A binder to this site must cover a small nonpolar patch on a helical surface while accommodating the long, positively charged arginines around it. The target is a NifU N-terminal domain-containing protein from unclassified Chloroflexota, of a family associated with iron-sulfur cluster assembly. All structures and outcomes here come from computational prediction and evaluation of the interface, not from measurement.

Target sequence: MIERSEAARPEARREQQDLYSAAAVDHFTSPRNVGGVEEPDGKGSDTNPACGDRTTITVRLRDGRVTEARFRTFGCVAAIASASVLTELAAGRTAAEARALGPGDVISALGGLPERKEGCALMAVGALRAALVDAQVRARA

Starting nanobody, numbered sequentially along the chain: QVQLQESGGGLVQAGGSLRLSCAVSGIIFSTYDMYWYRQAPGKQRELVAIITRYGQTGYADSAKGRFTISRDNTKNTVYLQMDNLKPEDTAVYYCNAEDESDNYWGQGTQVTVSS

Predicted starting complex, target first:
């Protein structure tokens, strides 16, 4: 239940209004690539230990390129926005290029994040990298 | 002169545990992905586990739930904790380091699991 547990809290709504860029608000309110890739080539998850938020990313690869990335997040504005933008950044990249995406790339694409929320970008990146390593394992099995 | 030196192999009864280590020198360890492979007699070398330079892990189906890969960048060492060992796990286990350009292999350590 990604959206209800975090998006419904009054604290999260006020944070959206006061602290976030237009890009981050857009990705939170109209997230891209929500859900799971059907029969994914790789699946990975990561958590933010500070708050227990969790993101799962699934990917589809064709000819070594990420053709689709989707996410499910139980988390705050920053967690959902980070995963949303990361799945867009990853699409079309080679697996190596997608793996090299870091929290800074996510934060830059969102126009910044509050300092306390930078761990949410790291969590999204961790989930993507876990999905890509899972895909490596499946391909070599 | 790059060196990957495996240790911790040996003879163990089924159900037992072993911890393999691979000490690495001659590279900037933190910039390499690390792998464990194994090769049983008469079989092709197969992937056992991956740990990336970012810390993400992946496991072959035969290893999931029983084996744990880890790394310590301050000691330039990758580990494979192997629990609930089976005779089918009998093989030479190889450490491998890879980045975008280079690929290095250890000489292997024998693991033998008796029934």
């Amino acid at each position: 239940m990604i959206e209800r547990s975090e998006a419904a809290r009054p604290e999260a709504r006020r944070e959206q209004q006061d602290l976030y860029s237009a890009a981050a608000v857009d990705h939170f309110t109209s997230p891209r690539n929500v859900g799971g890739v059907e029969e994914p080539d790789g699946k990975g998850s990561d958590t933010n230990p500070a708050c227990g938020d969790r993101t799962t990313i699934t990917v589809r690869l064709r000819d070594g390129r990420v053709t689709e990335a989707r996410f499910r997040t139980f988390g705050c504005v920053a967690a959902i926005a980070s995963a949303s933008v990361l799945t867009e950044l990853a699409a079309g990249r080679t697996a190596a290029e997608a793996r090299a995406l870091g929290p800074g790339d996510v934060i830059s694409a969102l126009g910044g994040l509050p300092e306390r929320k930078e761990g949410c970008a790291l969590m999204a990146v961790g989930a993507l990298r876990a999905a890509l390593v899972d895909a490596q394992v499946r391909a070599r099995a | 002169q790059v060196q990957l030196q495996e240790s911790g192999g040996g003879l163990v009864q089924a159900g037992g545990s072993l911890r393999l280590s691979c000490a690495v020198s001659g590279i900037i360890f933190s910039t390499y992905d690390m792998y464990w492979y194994r090769q049983a007699p008469g079989k092709q070398r197969e992937l056992v586990a991956i740990i990336t330079r970012y810390g993400q892990t992946g496991y072959a189906d035969s290893a999931k739930g029983r084996f744990t890969i880890s790394r310590d960048n301050t000691k330039n060492t990758v580990y494979l904790q192997m629990d609930n060992l089976k005779p089918e796990d009998t093989a030479v286990y190889y450490c491998n380091a890879e980045d975008e350009s280079d690929n290095y292999w250890g000489q292997g350590t024998q693991v033998t699991v008796s029934s």

The patch centers on target Val133 and Val137, with Arg99, Arg129, Gln136 and Arg140 nearby. The nanobody approaches it with CDR1, CDR2 and framework Leu47.

## Variant 1: positions 33, 35 and 59

Replacing aspartate 33 with serine, tyrosine 35 with aspartate and tyrosine 59 with glutamine is predicted to be strongly deleterious. In CDR1, Asp33 forms a salt bridge with target Arg99 and Tyr35 lies against Arg140, while Tyr59 in CDR2 only grazes Val137. The variant yields no reliable complex. Losing the salt bridge is a plausible cause, but the three effects cannot be separated.

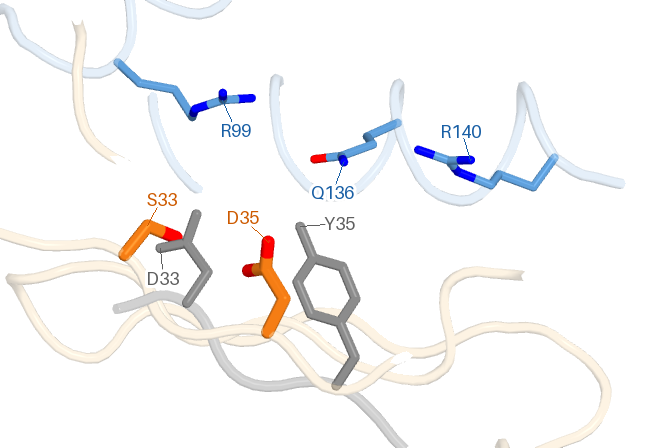
Tyrosine 35 to aspartate and aspartate 33 to serine near target Arg99, Gln136 and Arg140, with old side chains gray, new ones orange and target residues blue. Dashes in these pictures mark polar contacts in a single prediction; the description keeps to bonds found in a majority of the models.

## Variant 2: position 33

With aspartate 33 to proline alone, computed binding drops sharply, and again no dependable pose emerges. Proline cannot pair with target Arg99 and also constrains the backbone. Both replacements tried here remove the carboxylate, suggesting that the charge matters.

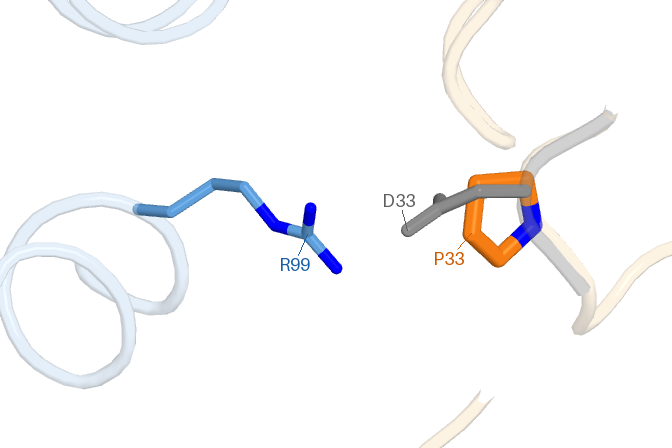
Aspartate 33 to proline near target Arg99, overlaid on the earlier design's pose.

## Variant 3: positions 53 and 54

Changing arginine 53 to tyrosine and tyrosine 54 to tryptophan, both in CDR2, ranks far worse. In the current lead, still the starting design, Arg53 sits near the like charge of target Arg99, and Tyr54 rests on Arg99 and Arg129. The variant cannot be placed with confidence, so any relief from repulsion may be outweighed by the bulk of the adjacent rings.

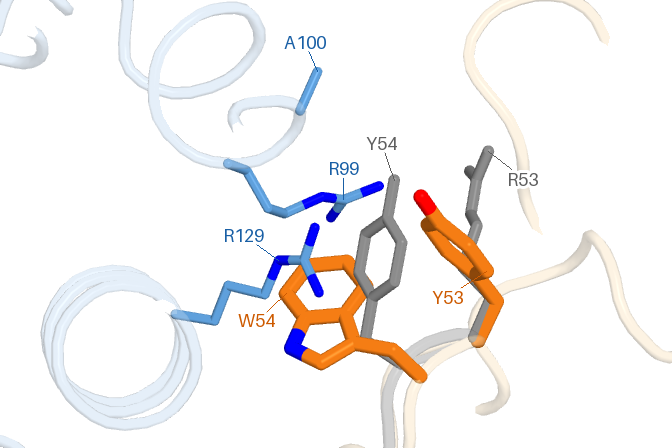
Arginine 53 to tyrosine and tyrosine 54 to tryptophan, overlaid on the earlier pose beside target Arg99, Ala100 and Arg129.

## Variant 4: positions 50 and 56

The modelled interface deteriorates severely with isoleucine 50 to arginine and glutamine 56 to lysine. In CDR2, Ile50 covers target Val133, Gln136 and Val137, while Gln56 meets Arg129, Ala130 and Val133. No credible pose remains. Positive charge probably suits neither the valine patch nor the neighborhood of Arg129.

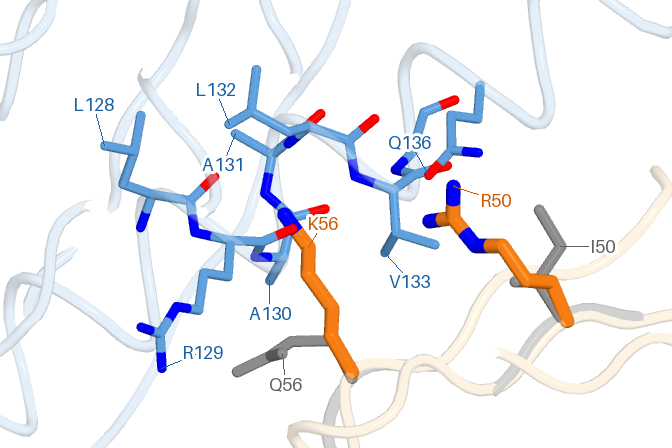
Isoleucine 50 to arginine and glutamine 56 to lysine, overlaid on the earlier pose near target Arg129, Ala130, Val133 and Gln136.

## Variant 5: positions 54 and 58

Combining tyrosine 54 to tryptophan with glycine 58 to alanine gives a variant predicted to bind worse. Trp54 keeps target Arg99 and Arg129 and adds Ala100, and Ala58 settles on Val133 and Val137, which glycine only brushes. Binder Tyr35 gains Gln136, while Gln56 loses Val133. These mostly added contacts do not explain the decline.

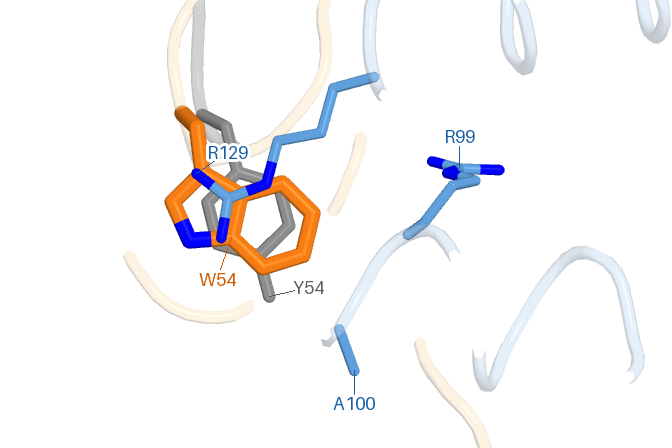
Tyrosine 54 to tryptophan beside target Arg99, Ala100 and Arg129.

## Variant 6: position 31

Threonine 31 to leucine, in CDR1, is predicted to be beneficial, and this variant becomes the current lead. Neither side chain touches the target consistently, so contacts offer no explanation. An indirect effect on the loop is possible.

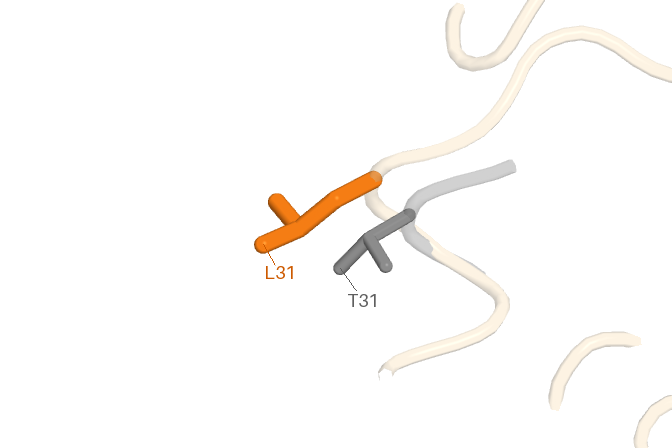
Threonine 31 to leucine, with no target residue close enough to draw.

## Variant 7: positions 52, 58 and 99

Computed binding goes up with threonine 52 to isoleucine, glycine 58 to alanine and aspartate 99 to asparagine, and all three are carried forward. In CDR2, Ile52 keeps threonine's contact with target Val133 and also reaches Arg99, while Ala58 again meets both valines. Binder residue 99, in CDR3, makes no lasting contact in either form. Tyr54 loses Arg99 and Gln56 loses Val133.

Better nonpolar coverage may account for the gain, although no replacement is isolated. The presence of Ala58 here hints that tryptophan was the liability in variant 5.

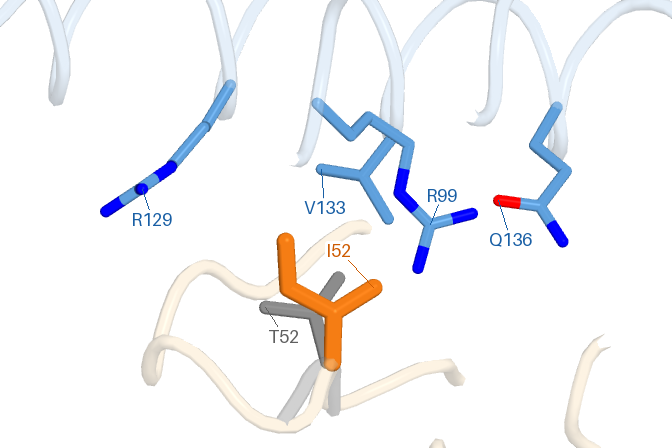
Threonine 52 to isoleucine among target Arg99, Arg129, Val133 and Gln136.

## Variant 8: position 58

Alanine 58 to leucine ranks far worse than the current lead. Alanine's methyl group sits directly against target Val133 and Val137, whereas leucine gives no trustworthy complex. The space probably accepts only a small side chain, however well a larger one matches its nonpolar character.

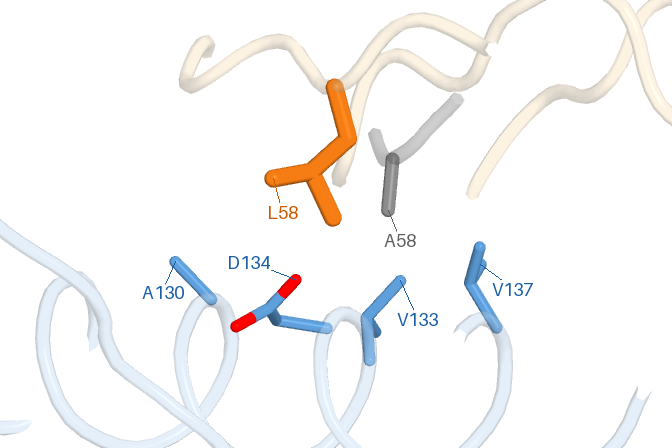
Alanine 58 to leucine near target Ala130, Val133, Asp134 and Val137.

## Variant 9: position 53

Arginine 53 to leucine is predicted to be neutral and is not retained. The close approach of like charges at target Arg99 gives way to a marginal contact. Removing that apparent repulsion is not enough to improve the model.

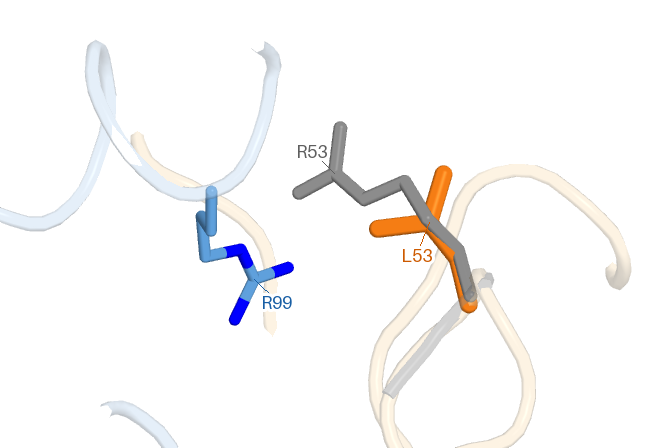
Arginine 53 to leucine beside target Arg99.

## Variant 10: position 35

With tyrosine 35 to leucine, the modelled interface improves, and the replacement joins the current lead. Tyr35 hydrogen-bonds to target Gln136 and leans on Arg140, while Leu35 only skims Arg140. Binder Glu98, in CDR3, now hydrogen-bonds to Gln136, and Tyr54 regains Arg99, although Ile50 loses Val137. The smaller side chain may give Glu98 better access to the helix.

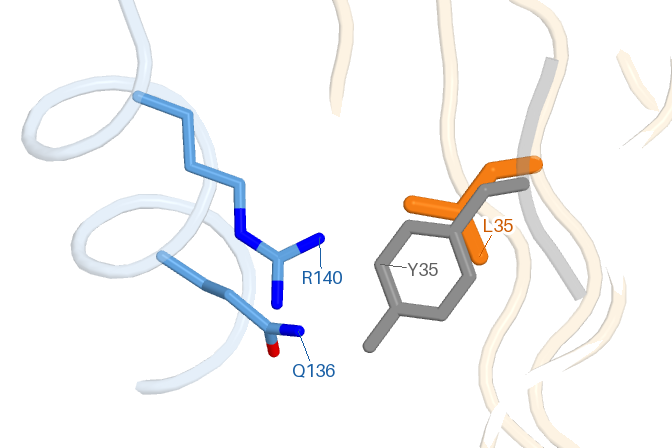
Tyrosine 35 to leucine near target Gln136 and Arg140.

## Variant 11: position 56

Glutamine 56 to isoleucine is predicted to bind much worse. Both residues contact target Arg129 and Ala130, but the surroundings shift. Framework Tyr37 loses its hydrogen bond to Arg140, Leu47 moves from Arg140 to Gln136, and Ile52 moves from Arg99 to Arg129. A new salt bridge between binder Glu98 and target Arg99 does not compensate. Isoleucine's branching near the backbone may nudge the nanobody away from its hold on Arg140.

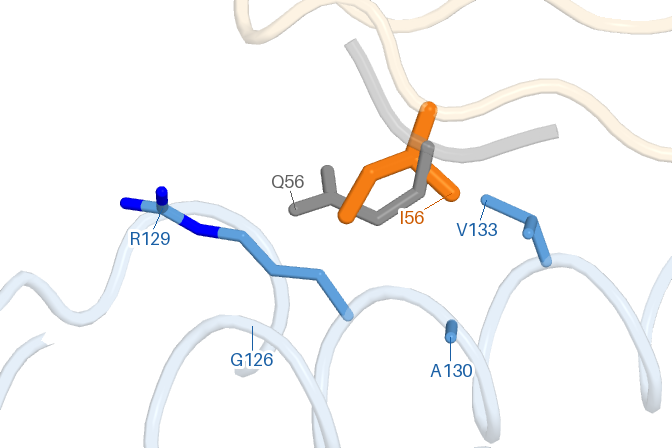
Glutamine 56 to isoleucine near target Gly126, Arg129, Ala130 and Val133.

## Variant 12: positions 50 and 57

Computed binding goes down with isoleucine 50 to proline and threonine 57 to isoleucine. Pro50 keeps target Val133 and adds Val137, and residue 57 remains at the fringe of Val133. Leu47 gains Gln136, but Tyr37 loses its hydrogen bond to Arg140, and both Arg53 and Tyr54 withdraw from Arg99. Proline may distort the base of CDR2, though its effect is not isolated.

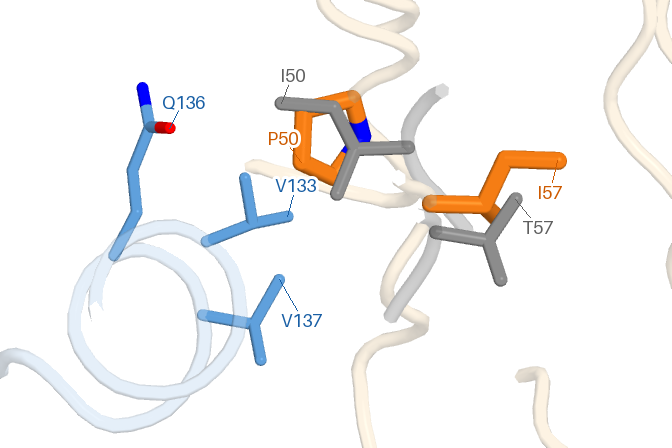
Isoleucine 50 to proline and threonine 57 to isoleucine near target Val133, Gln136 and Val137.

## Variant 13: position 98

Glutamate 98 to arginine is predicted to be highly deleterious. Glu98 hydrogen-bonds to target Gln136 and forms a salt bridge with Arg140, and without it the pose becomes uncertain. Reversing the charge presumably turns attraction to Arg140 into repulsion.

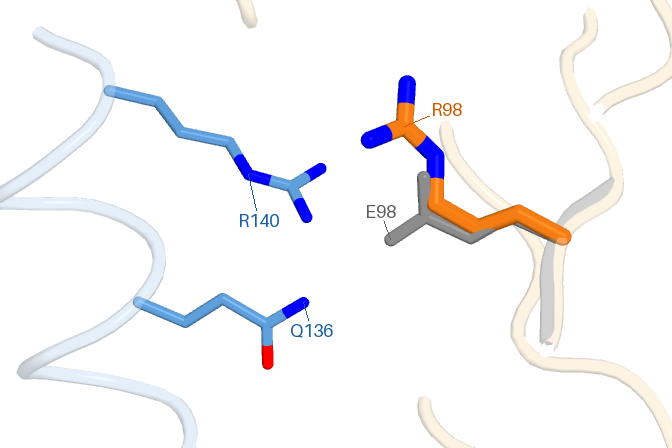
Glutamate 98 to arginine, overlaid on the earlier pose beside target Gln136 and Arg140.

## Variant 14: position 54

Tyrosine 54 to alanine sends computed binding steeply down. The ring spans target Arg99, Ala100 and Arg129, whereas alanine reaches only Arg129. An aromatic face can lie along arginine side chains, and a methyl group is probably too small to substitute.

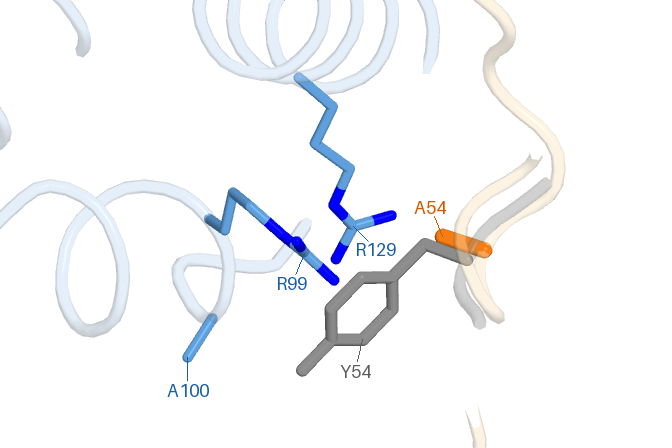
Tyrosine 54 to alanine beside target Arg99, Ala100 and Arg129.

## Variant 15: positions 53 and 57

The pairing of arginine 53 to lysine with threonine 57 to serine ranks better and becomes the current lead. Lys53 stays positive but has only slight contact with target Arg99, and Ser57, like threonine, hardly meets Val133. Reduced repulsion could contribute, but the neutral result with leucine 53 argues against it as the whole explanation. Neither replacement can take the credit alone.

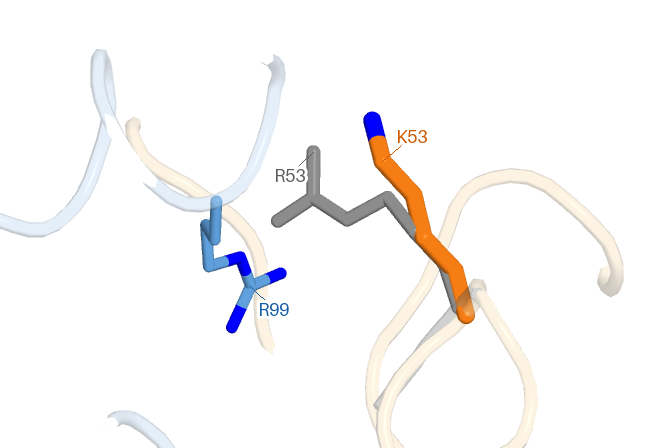
Arginine 53 to lysine beside target Arg99.

## Variant 16: positions 54 and 59

The modelled interface deteriorates greatly with tyrosine 54 to glycine and tyrosine 59 to threonine. Gly54 gives up the contact with target Arg129, while residue 59 still only brushes Val137. Ile50 regains Val137, to no net benefit. Given the alanine result, removal of the ring at 54 is the likelier cause.

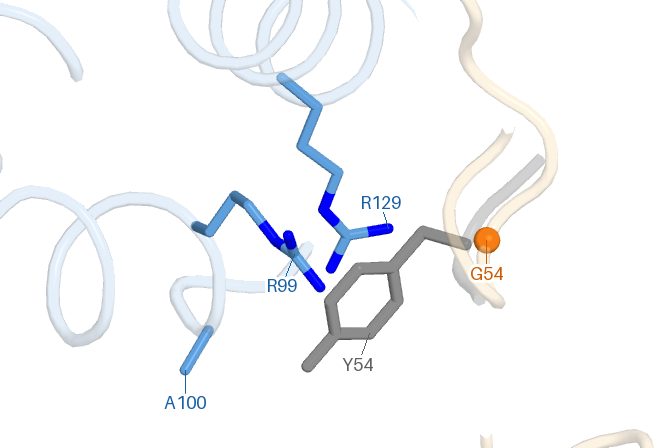
Tyrosine 54 to glycine near target Arg99, Ala100 and Arg129.

## Variant 17: positions 54, 58 and 98

Together, tyrosine 54 to phenylalanine, alanine 58 to methionine and glutamate 98 to isoleucine are predicted to bind far worse. The original residues engage target Arg129, the two valines and Arg140, respectively, and the variant has no reliable pose. Crowding at 58 and loss of the salt bridge would both fit earlier results, so the effect of phenylalanine remains unknown.

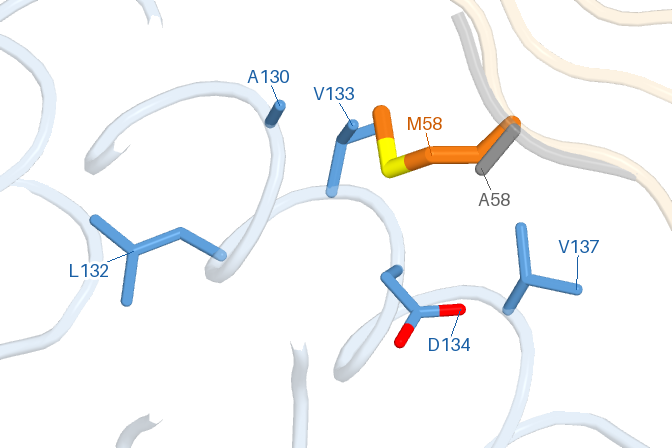
Alanine 58 to methionine, overlaid on the earlier pose near target Ala130, Val133, Asp134 and Val137.

## The resulting design

Variant 15 is the best design overall, ranking far better than the start with a confidently predicted interface. It carries Leu31, Leu35, Ile52, Lys53, Ser57, Ala58 and Asn99.

Final sequence: QVQLQESGGGLVQAGGSLRLSCAVSGIIFSLYDMLWYRQAPGKQRELVAIIIKYGQSAYADSAKGRFTISRDNTKNTVYLQMDNLKPEDTAVYYCNAENESDNYWGQGTQVTVSS

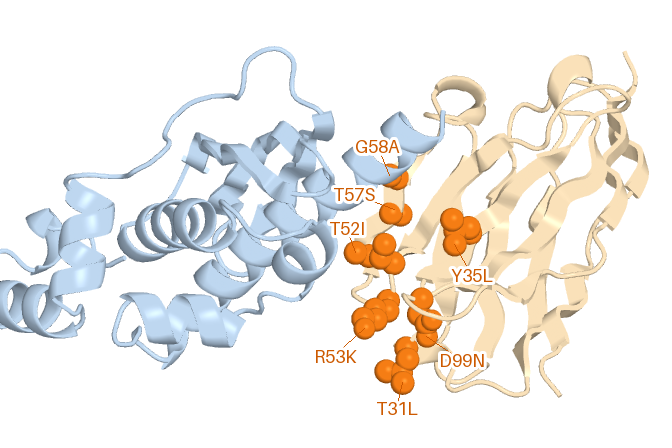
The final complex, with the target pale blue, the binder pale orange and side chains that differ from the start as orange spheres.

The predictions favor a nonpolar center with acidic partners for the flanking arginines. Binder Leu47, Ile50, Ile52 and Ala58 cover target Val133 and Val137. Asp33 pairs with Arg99, and Glu98 pairs with Arg140, which also hydrogen-bonds to Tyr37. Tyr54 and Gln56 lie against Arg129, and no variant replacing either improves on its lead. At 35, leucine is preferred to tyrosine.

The models disfavor removing either salt bridge, enlarging residue 58 beyond alanine, stripping the ring from 54 or placing isoleucine at 56. Positive charges at 50 and 56, tested only together, are also best avoided. Added contacts do not by themselves predict better binding, and both variants that break the Tyr37 hydrogen bond to target Arg140 rank worse despite gains elsewhere.